The target is 30S ribosomal protein S7: MNTVERLLNKLMRSEKWTGKKYSAYRVLREAFEIVAERTKQNPVQVLINAIENAAPREEVTRLKYGGIAVPKAVDVSPSRRVDVALRNIAIGATNASFKSKKPIANCLADEIMNAAKNDAASFAVNKKEEIERIAASAR

The starting binder is an antibody Fv, with each chain numbered sequentially: VH: QVQLQESGAGLVKPSETLSLTCGVAGGAIKFYHWSWIRQPPGKGLEWIGEIAPSGSTDYNPSLKSRVTISVDTSKSQFSLKLSSVTAADTAVYYCARGNVDIDGALIIEYWGQGTLVTVSS VL: DIQMTQSPSILSASVGDRVTITCRASQSIGRDLAWYQQKPGKAPTLVIYDASTLGSGVPSRFSGTESGTEFTLTISSLQPDDFATYYCQQTYTDVLTFGQGTKLEIK

Computed backbone of the complex, before any changes:
């Protein structure tokens, strides 16, 4: 499943976005059109850059040793890195559009572009940094 | 992790403005929805309103003409002003963080500990 | 405005009991319903969101179900820590509303 299909699947899980594949597909297409217009780049490449900046490399998990759960920093697998990044991109867009006049497609485009620049304005970048900071403290 | 702390005057005179600030520590302020909820002594919870990441606000219609919620991102704070207070506005005031998860559900899972504001002469 | 009506207002129960608290919305709200627990002198804490999803760290003895406009919070085997006041909240509209609360007391 390619990266665009994975993002579409994350969007389709949201009740606010869709229970309908058609609606989520339209939102994603509109967001990609906005990204292409504003960046003058291939929007799929911009999304890939966003994922690279938003993908945590380490996270905390709770491991059991003799019935005691201990927090431990672990490496994040390559596939999970992509999933976490895409989920947080979707969450960032959803939070920005909820109870807002700003269309969801514009919110998604902004999130993708900000993440691609590694900008602190991206929810996904902020969340990645938080996850890694917590993991660093658990070593 | 995220910690919310209400602050402001605990006593307000009738007809004046109740003013509270919520300090946000341990997390970003600008990506989330921020709410004020109050609870009169011995009574239930009443939602006052919220401010979205966009700066858009929604208020309880019964309070709307008297309520202002705002965010100061540079100080990691958001605030409540409630004008023209009466004894009916005596309550514990809570600030809270709202997050819309990927399933579209609004989650209000981080609350401040609350501060009592008494409206009395 | 969407009115949320809880029943009962007060529920007396013993440790180990199965208890059920009901919340009825004045109109359809889909699954946009949360449950909160509040102990005296404390802030509310999230129990259930999206009608049936457990909040983080919430014990599995709590569950939520819905049928039409009626929502139910169930505690399958009541523990001492569960005596508290419970509130439902609809999150369907821009104007959020709470139920009036159900106080769960020790019998």
């Amino acid at each position: 499943m390619n990266t665009v299909e994975r993002l579409l699947n994350k969007l389709m899980r949201s009740e606010k976005w869709t229970g309908k594949k058609y609606s989520a597909y339209r939102v994603l297409r509109e967001a990609f059109e906005i990204v292409a217009e504003r960046t003058k780049q291939n929007p799929v490449q911009v999304l890939i850059n966003a994922i690279e900046n938003a993908a945590p490399r380490e996270e905390v998990t709770r491991l059991k040793y003799g019935g005691i759960a201990v927090p431990k920093a672990v490496d994040v697998s390559p596939s999970r890195r992509v999933d976490v990044a895409l989920r947080n991109i979707a969450i960032g867009a959803t939070n920005a559009s909820f109870k807002s006049k700003k269309p969801i497609a514009n919110c998604l485009a902004d999130e993708i572009m900000n993440a691609a620049k590694n900008d602190a304005a991206s929810f996904a970048v902020n969340k990645k940094e938080e996850i890694e900071r917590i993991a660093a403290s658990a070593r | 992790q995220v910690q919310l702390q209400e602050s402001g005057a605990g006593l307000v005179k009738p007809s004046e403005t109740l003013s509270l600030t919520c300090g946000v520590a341990g997390g970003a302020i600008k990506f989330y929805h921020w709410s004020w909820i109050r609870q009169p002594p011995g009574k239930g919870l009443e939602w006052i309103g919220e401010i979205a990441p966009s700066g858009s606000t929604d208020y309880n219609p019964s309070l709307k003409s008297r309520v202002t919620i705002s965010v100061d991102t540079s100080k990691s704070q958001f605030s409540l002003k409630l004008s023209s207070v009466t004894a009916a506005d005596t309550a514990v005031y809570y600030c809270a963080r709202g997050n819309v998860d990927i399933d579209g559900a609004l989650i209000i899972e981080y609350w401040g500990q609350g501060t009592l504001v008494t409206v009395s002469s | 405005d969407i009115q949320m009506t809880q029943s009962p207002s007060i529920l007396s129960a013993s440790v180990g009991d199965r208890v059920t608290i009901t919340c009825r919305a004045s109109q359809s709200i889909g699954r946009d319903l949360a449950w909160y627990q509040q102990k005296p002198g404390k802030a509310p804490t999230l129990v259930i969101y999206d009608a049936s999803t457990l909040g983080s760290g919430v014990p599995s003895r709590f569950s939520g179900t819905e049928s039409g406009t009626e929502f139910t919070l169930t505690i399958s085997s009541l523990q001492p820590d569960d005596f508290a006041t419970y509130y439902c909240q609809q999150t369907y509209t821009d104007v959020l509303t709470f139920g009036q609360g159900t106080k769960l007391e020790i019998k």

Nothing here has been measured, and all structures and effects on binding are a model's predictions.

The first step makes the replacement VH V100I in CDR-H3, and predicted binding is stronger. Like valine, isoleucine rests against the target's T94, N95 and F98, and its backbone hydrogen-bonds to N95. Nearby, VH D103 gains a salt bridge to target R13, while VH I102 loses its backbone hydrogen bond to target S14 and its contact with A90. The extra carbon may fill the site better, or the benefit may come from the loop settling differently. This variant becomes the reference, the best design so far and the basis for comparison.

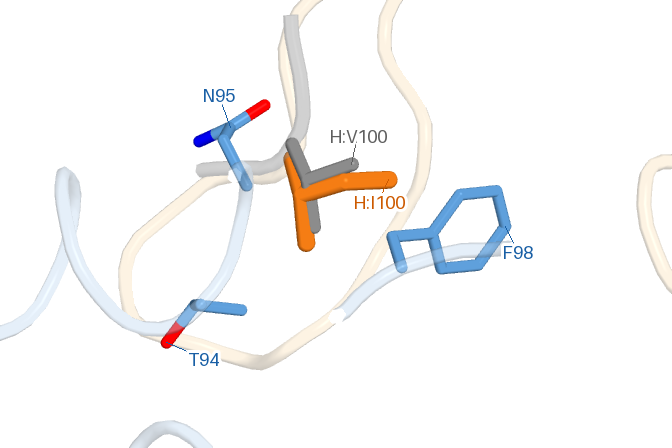
VH V100I is shown with the old side chain in gray, the new one in orange, and target T94, N95 and F98 in blue. The close-ups each come from a single predicted structure, whose polar contacts are dashed; the discussion ignores those that don't recur across predictions.

VH Y32E, in CDR-H1, is expected to hurt badly. The tyrosine lies against target F123, and with glutamate in its place the model cannot dock the binder with confidence. A charged carboxylate is probably a poor substitute for an aromatic ring beside phenylalanine, and the reference keeps its tyrosine.

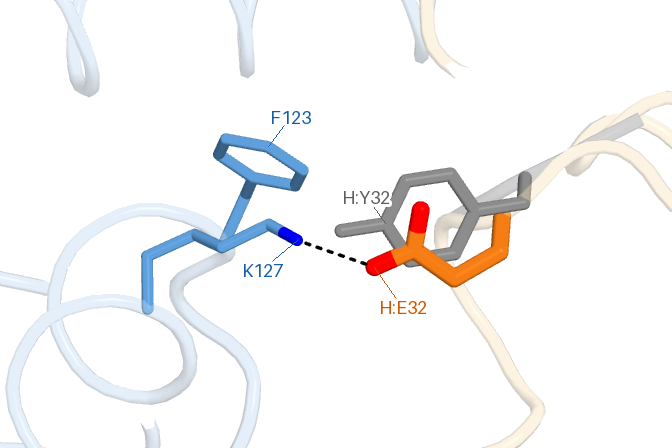
VH Y32E is shown with target F123 and K127.

For VL I29F, in CDR-L1, the predicted effect is negative. Neither residue touches the target consistently, and the only change in contacts is that VH I102 regains target A90, which does not explain the result. The larger ring might disturb the packing of its own loop. The replacement is dropped.

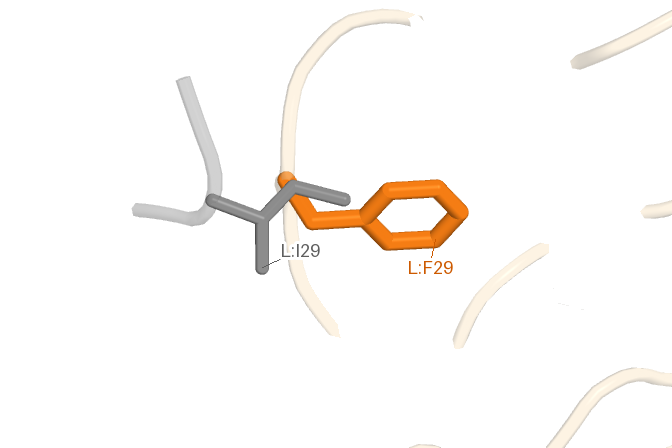
VL I29F is shown, with no target residue near enough to draw.

Predicted binding is weaker with VH K30M in CDR-H1. Lysine only grazes the target's A120 and A121, and methionine grazes A120 alone. Farther away, the salt bridge between VH D103 and target R13 disappears. With so little direct contact at stake, the cost of removing this positive charge may be indirect. Lysine stays.

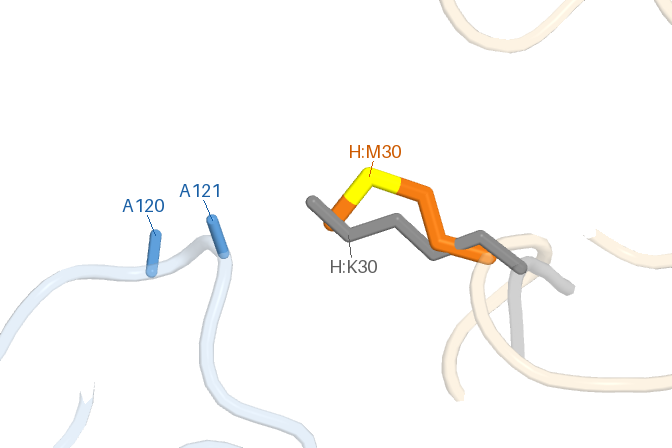
VH K30M is shown with target A120 and A121.

The next step, VH G104Y in CDR-H3, is expected to hurt. Glycine's backbone hydrogen bond to target K16 gives way to tyrosine contacts with the target's S14 and T94. VH E50 also comes to rest against target K99, but VH I102 loses its hold on target I91. A bulky aromatic ring may shift the loop enough to cost more than its new contacts repay, and glycine is retained.

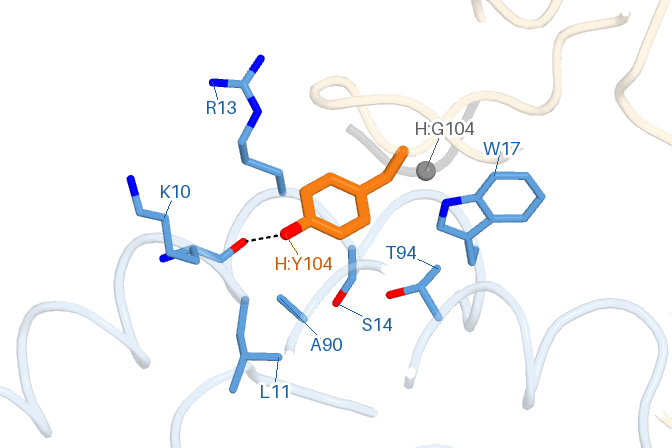
VH G104Y is shown among target residues including R13, S14, W17 and T94.

VH H33Y, in CDR-H1, has a strongly negative predicted effect. Histidine both hydrogen-bonds to target N95 and leans on target F98, whereas the tyrosine variant yields no reliable model of the complex. Tyrosine is also aromatic and polar, but it is longer and carries its hydrogen-bonding group farther out, so the site appears to depend on histidine's size and geometry. The reference is unchanged.

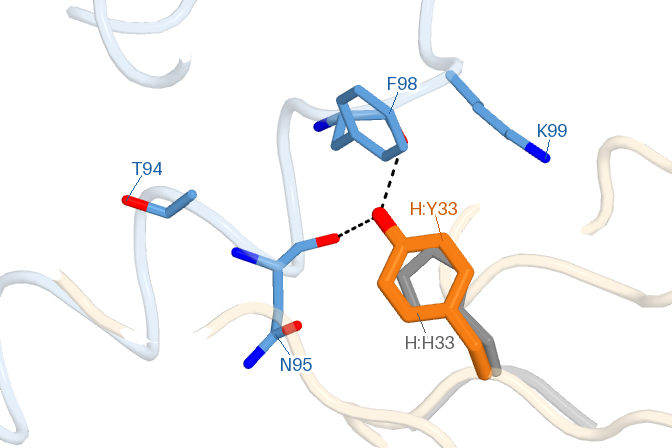
VH H33Y is shown with target T94, N95, F98 and K99.

With VH F31S, in the same loop, predicted binding is much weaker. Phenylalanine covers a patch formed by the target's A121, S122, F123 and N126, and with serine the binder's placement becomes uncertain. A small polar side chain presumably cannot bury the surface that the ring does. Phenylalanine remains.

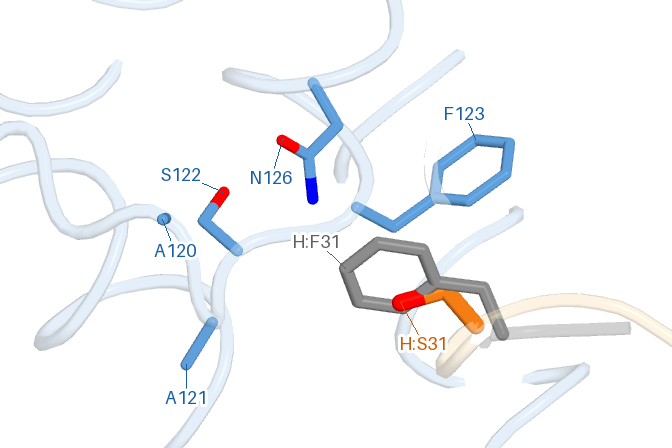
VH F31S is shown with target A120, A121, S122, F123 and N126.

VH L106K, in CDR-H3, is expected to help. In the reference, leucine has no lasting contact with the target, while lysine lies against F98. Its long, flexible chain and terminal charge can both suit an aromatic ring, which may account for part of the gain. The wider interface changes too: VH V2 meets target E130, VH A52 meets target F98, and the backbone of VH G26 hydrogen-bonds to target R133. In exchange, the salt bridges from VH E50 to target K99 and from VH D103 to target R13 are lost, as is the hydrogen bond from VH N99 to target N95. The reference now carries VH V100I/L106K.

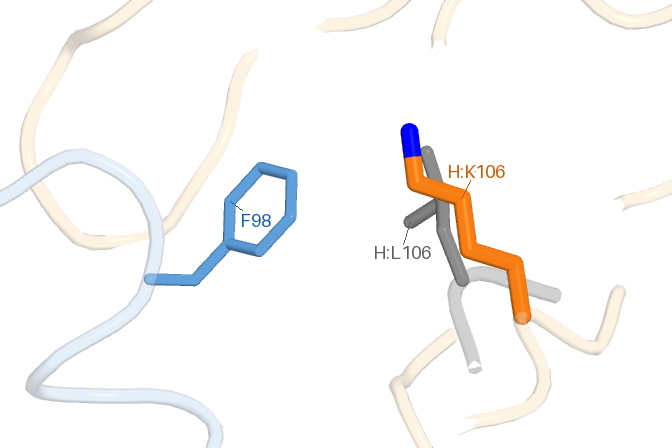
VH L106K is shown with target F98.

The predicted effect of VH S54E, in CDR-H2, is strongly negative. Serine hydrogen-bonds to the target backbone at F98 and K99 and sits against S100, but glutamate merely brushes F98 and K99. VH H33 loses its hydrogen bond to target N95, and VH A52 and VH P53 lose their packing against target F98 and N95, respectively. Gains elsewhere do not compensate: hydrogen bonds from VH N99 to target N95 and from the VH I102 backbone to target S14, and contact between VL D94 and target K99. Glutamate is probably too long for this close approach, and it cannot donate a hydrogen bond as a hydroxyl can. Serine is kept.

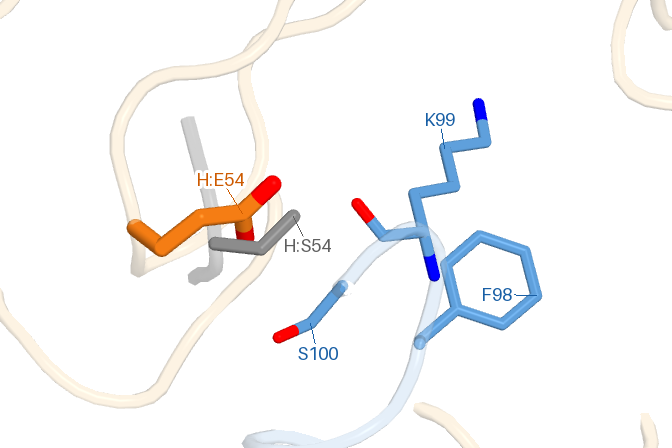
VH S54E is shown with target F98, K99 and S100.

Predicted binding is stronger after VH N99Y in CDR-H3. Asparagine hardly reaches target N95 in this reference, whereas tyrosine settles against target I91. VH I100 gives up its contact with target T94, and a close approach between the negative charges of VL D32 and target E15 disappears. Covering a hydrophobic side chain with a ring is a plausible source of the gain, and reduced repulsion may contribute. The replacement is carried forward, making the reference VH N99Y/V100I/L106K.

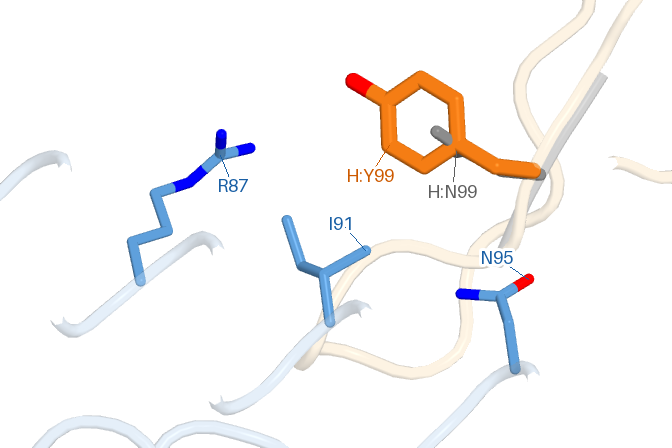
VH N99Y is shown with target R87, I91 and N95.

VH D58E, in CDR-H2, leaves predicted binding about the same. Both acids form a salt bridge with target K99, whose flexible side chain can probably absorb the difference in length. The reference keeps aspartate.

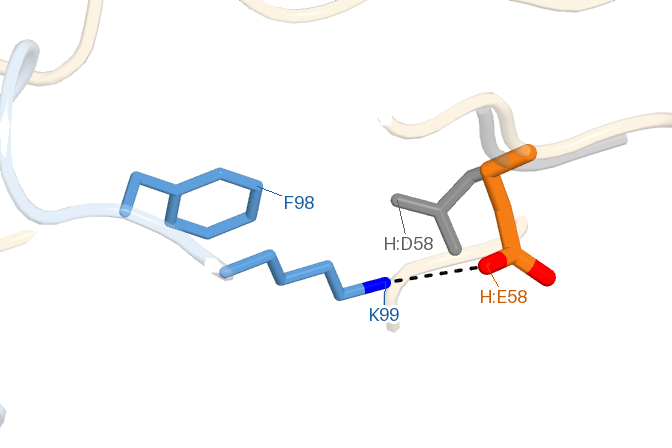
VH D58E is shown with target F98 and K99.

For VH G104A, in CDR-H3, the predicted effect is roughly neutral. Glycine now only skims target K16, and alanine makes similarly faint contact with target W17. A methyl group seems to fit without adding anything useful, and it is not adopted.

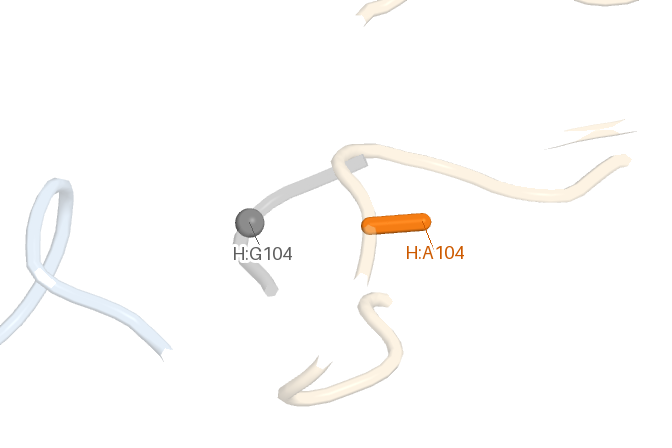
VH G104A is shown with the old binder overlaid on the new pose and no target residue close enough to draw.

At the same position, VH G104E is expected neither to help nor to hurt appreciably. In place of glycine's faint touch on target K16, glutamate lies along the target's S14, E15 and K16 and hydrogen-bonds to the backbone of E15 and K16. VL D94 also gains packing against target K99. However, the new carboxylate sits near the negative charge of target E15, and VH I102 loses contact with target R13. These gains and costs may cancel, and glycine stays.

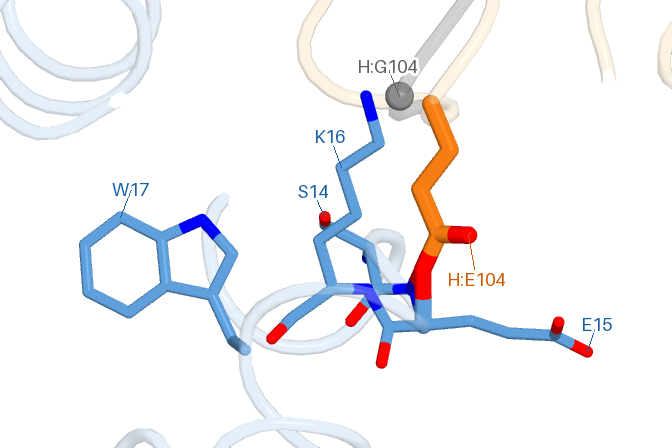
VH G104E is shown with target S14, E15, K16 and W17.

Predicted binding is essentially unchanged by VH G26Q in CDR-H1. Glycine's backbone hydrogen bond to target R133 is reduced to a glancing contact, which suggests that this bond contributes little. The reference stands.

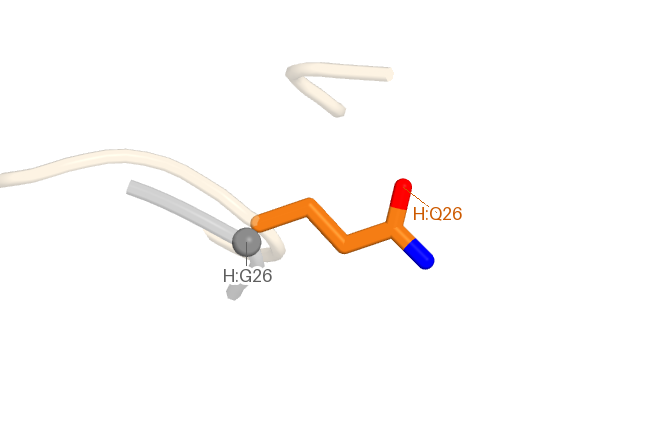
VH G26Q is shown, with no target residue within drawing range.

VH P53I, in CDR-H2, is expected to hurt. Both residues rest against target N95, but with isoleucine the neighboring VH S54 loses its hydrogen bond to the backbone of target F98. Proline's rigid ring probably holds the loop in a shape that positions the serine, and proline is retained.

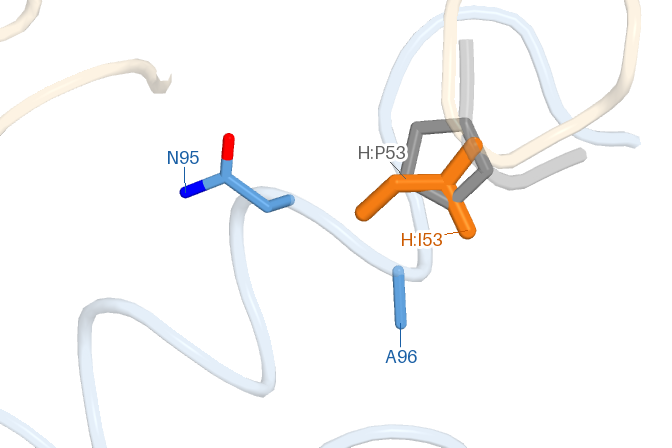
VH P53I is shown with target N95 and A96.

The best design in the series is VH N99Y/V100I/L106K, with a confidently modelled interface and much stronger predicted binding than the start: VH: QVQLQESGAGLVKPSETLSLTCGVAGGAIKFYHWSWIRQPPGKGLEWIGEIAPSGSTDYNPSLKSRVTISVDTSKSQFSLKLSSVTAADTAVYYCARGYIDIDGAKIIEYWGQGTLVTVSS VL: DIQMTQSPSILSASVGDRVTITCRASQSIGRDLAWYQQKPGKAPTLVIYDASTLGSGVPSRFSGTESGTEFTLTISSLQPDDFATYYCQQTYTDVLTFGQGTKLEIK

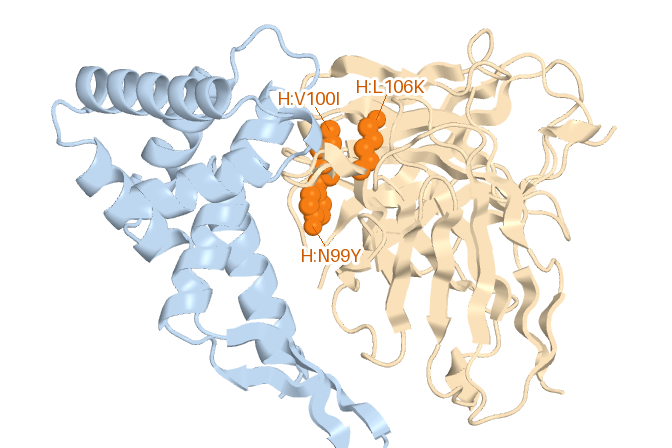
The whole final complex is shown with the target in pale blue, the binder in pale orange, and side chains that differ from the start as orange spheres.

The predictions favor a binder whose VH loops cover the target's I91, F98 and F123 while supplying hydrogen bonds around N95. In CDR-H1, that means aromatic rings at VH F31 and VH Y32 against the target's F123 patch, and a compact histidine at VH position 33 to engage target N95 and F98. In CDR-H2, they favor the small hydroxyl of VH S54 against the target backbone, with VH P53 beside it. Either acid at VH position 58 pairs with target K99.

In CDR-H3, the favored residues are VH Y99 on target I91, and the branched VH I100 and long, basic VH K106 on target F98. The final model also shows VH I102 against the target's K10, R13, R87 and I91. Acids meet several of the target's basic residues: VH D101 pairs with R87, VH D103 once again with R13, VH E109 with K127, and VL D94 with K99. No replacement tests these acids or VH I102 directly.

Above all, the predictions argue against trading the CDR-H1 aromatics for small polar or acidic residues, enlarging VH H33 to tyrosine, or putting a long acid at VH S54. They also disfavor tyrosine at VH G104, although a later reference tolerates alanine and glutamate there, and they favor keeping VH K30 and VL I29 even though these make little or no contact with the target.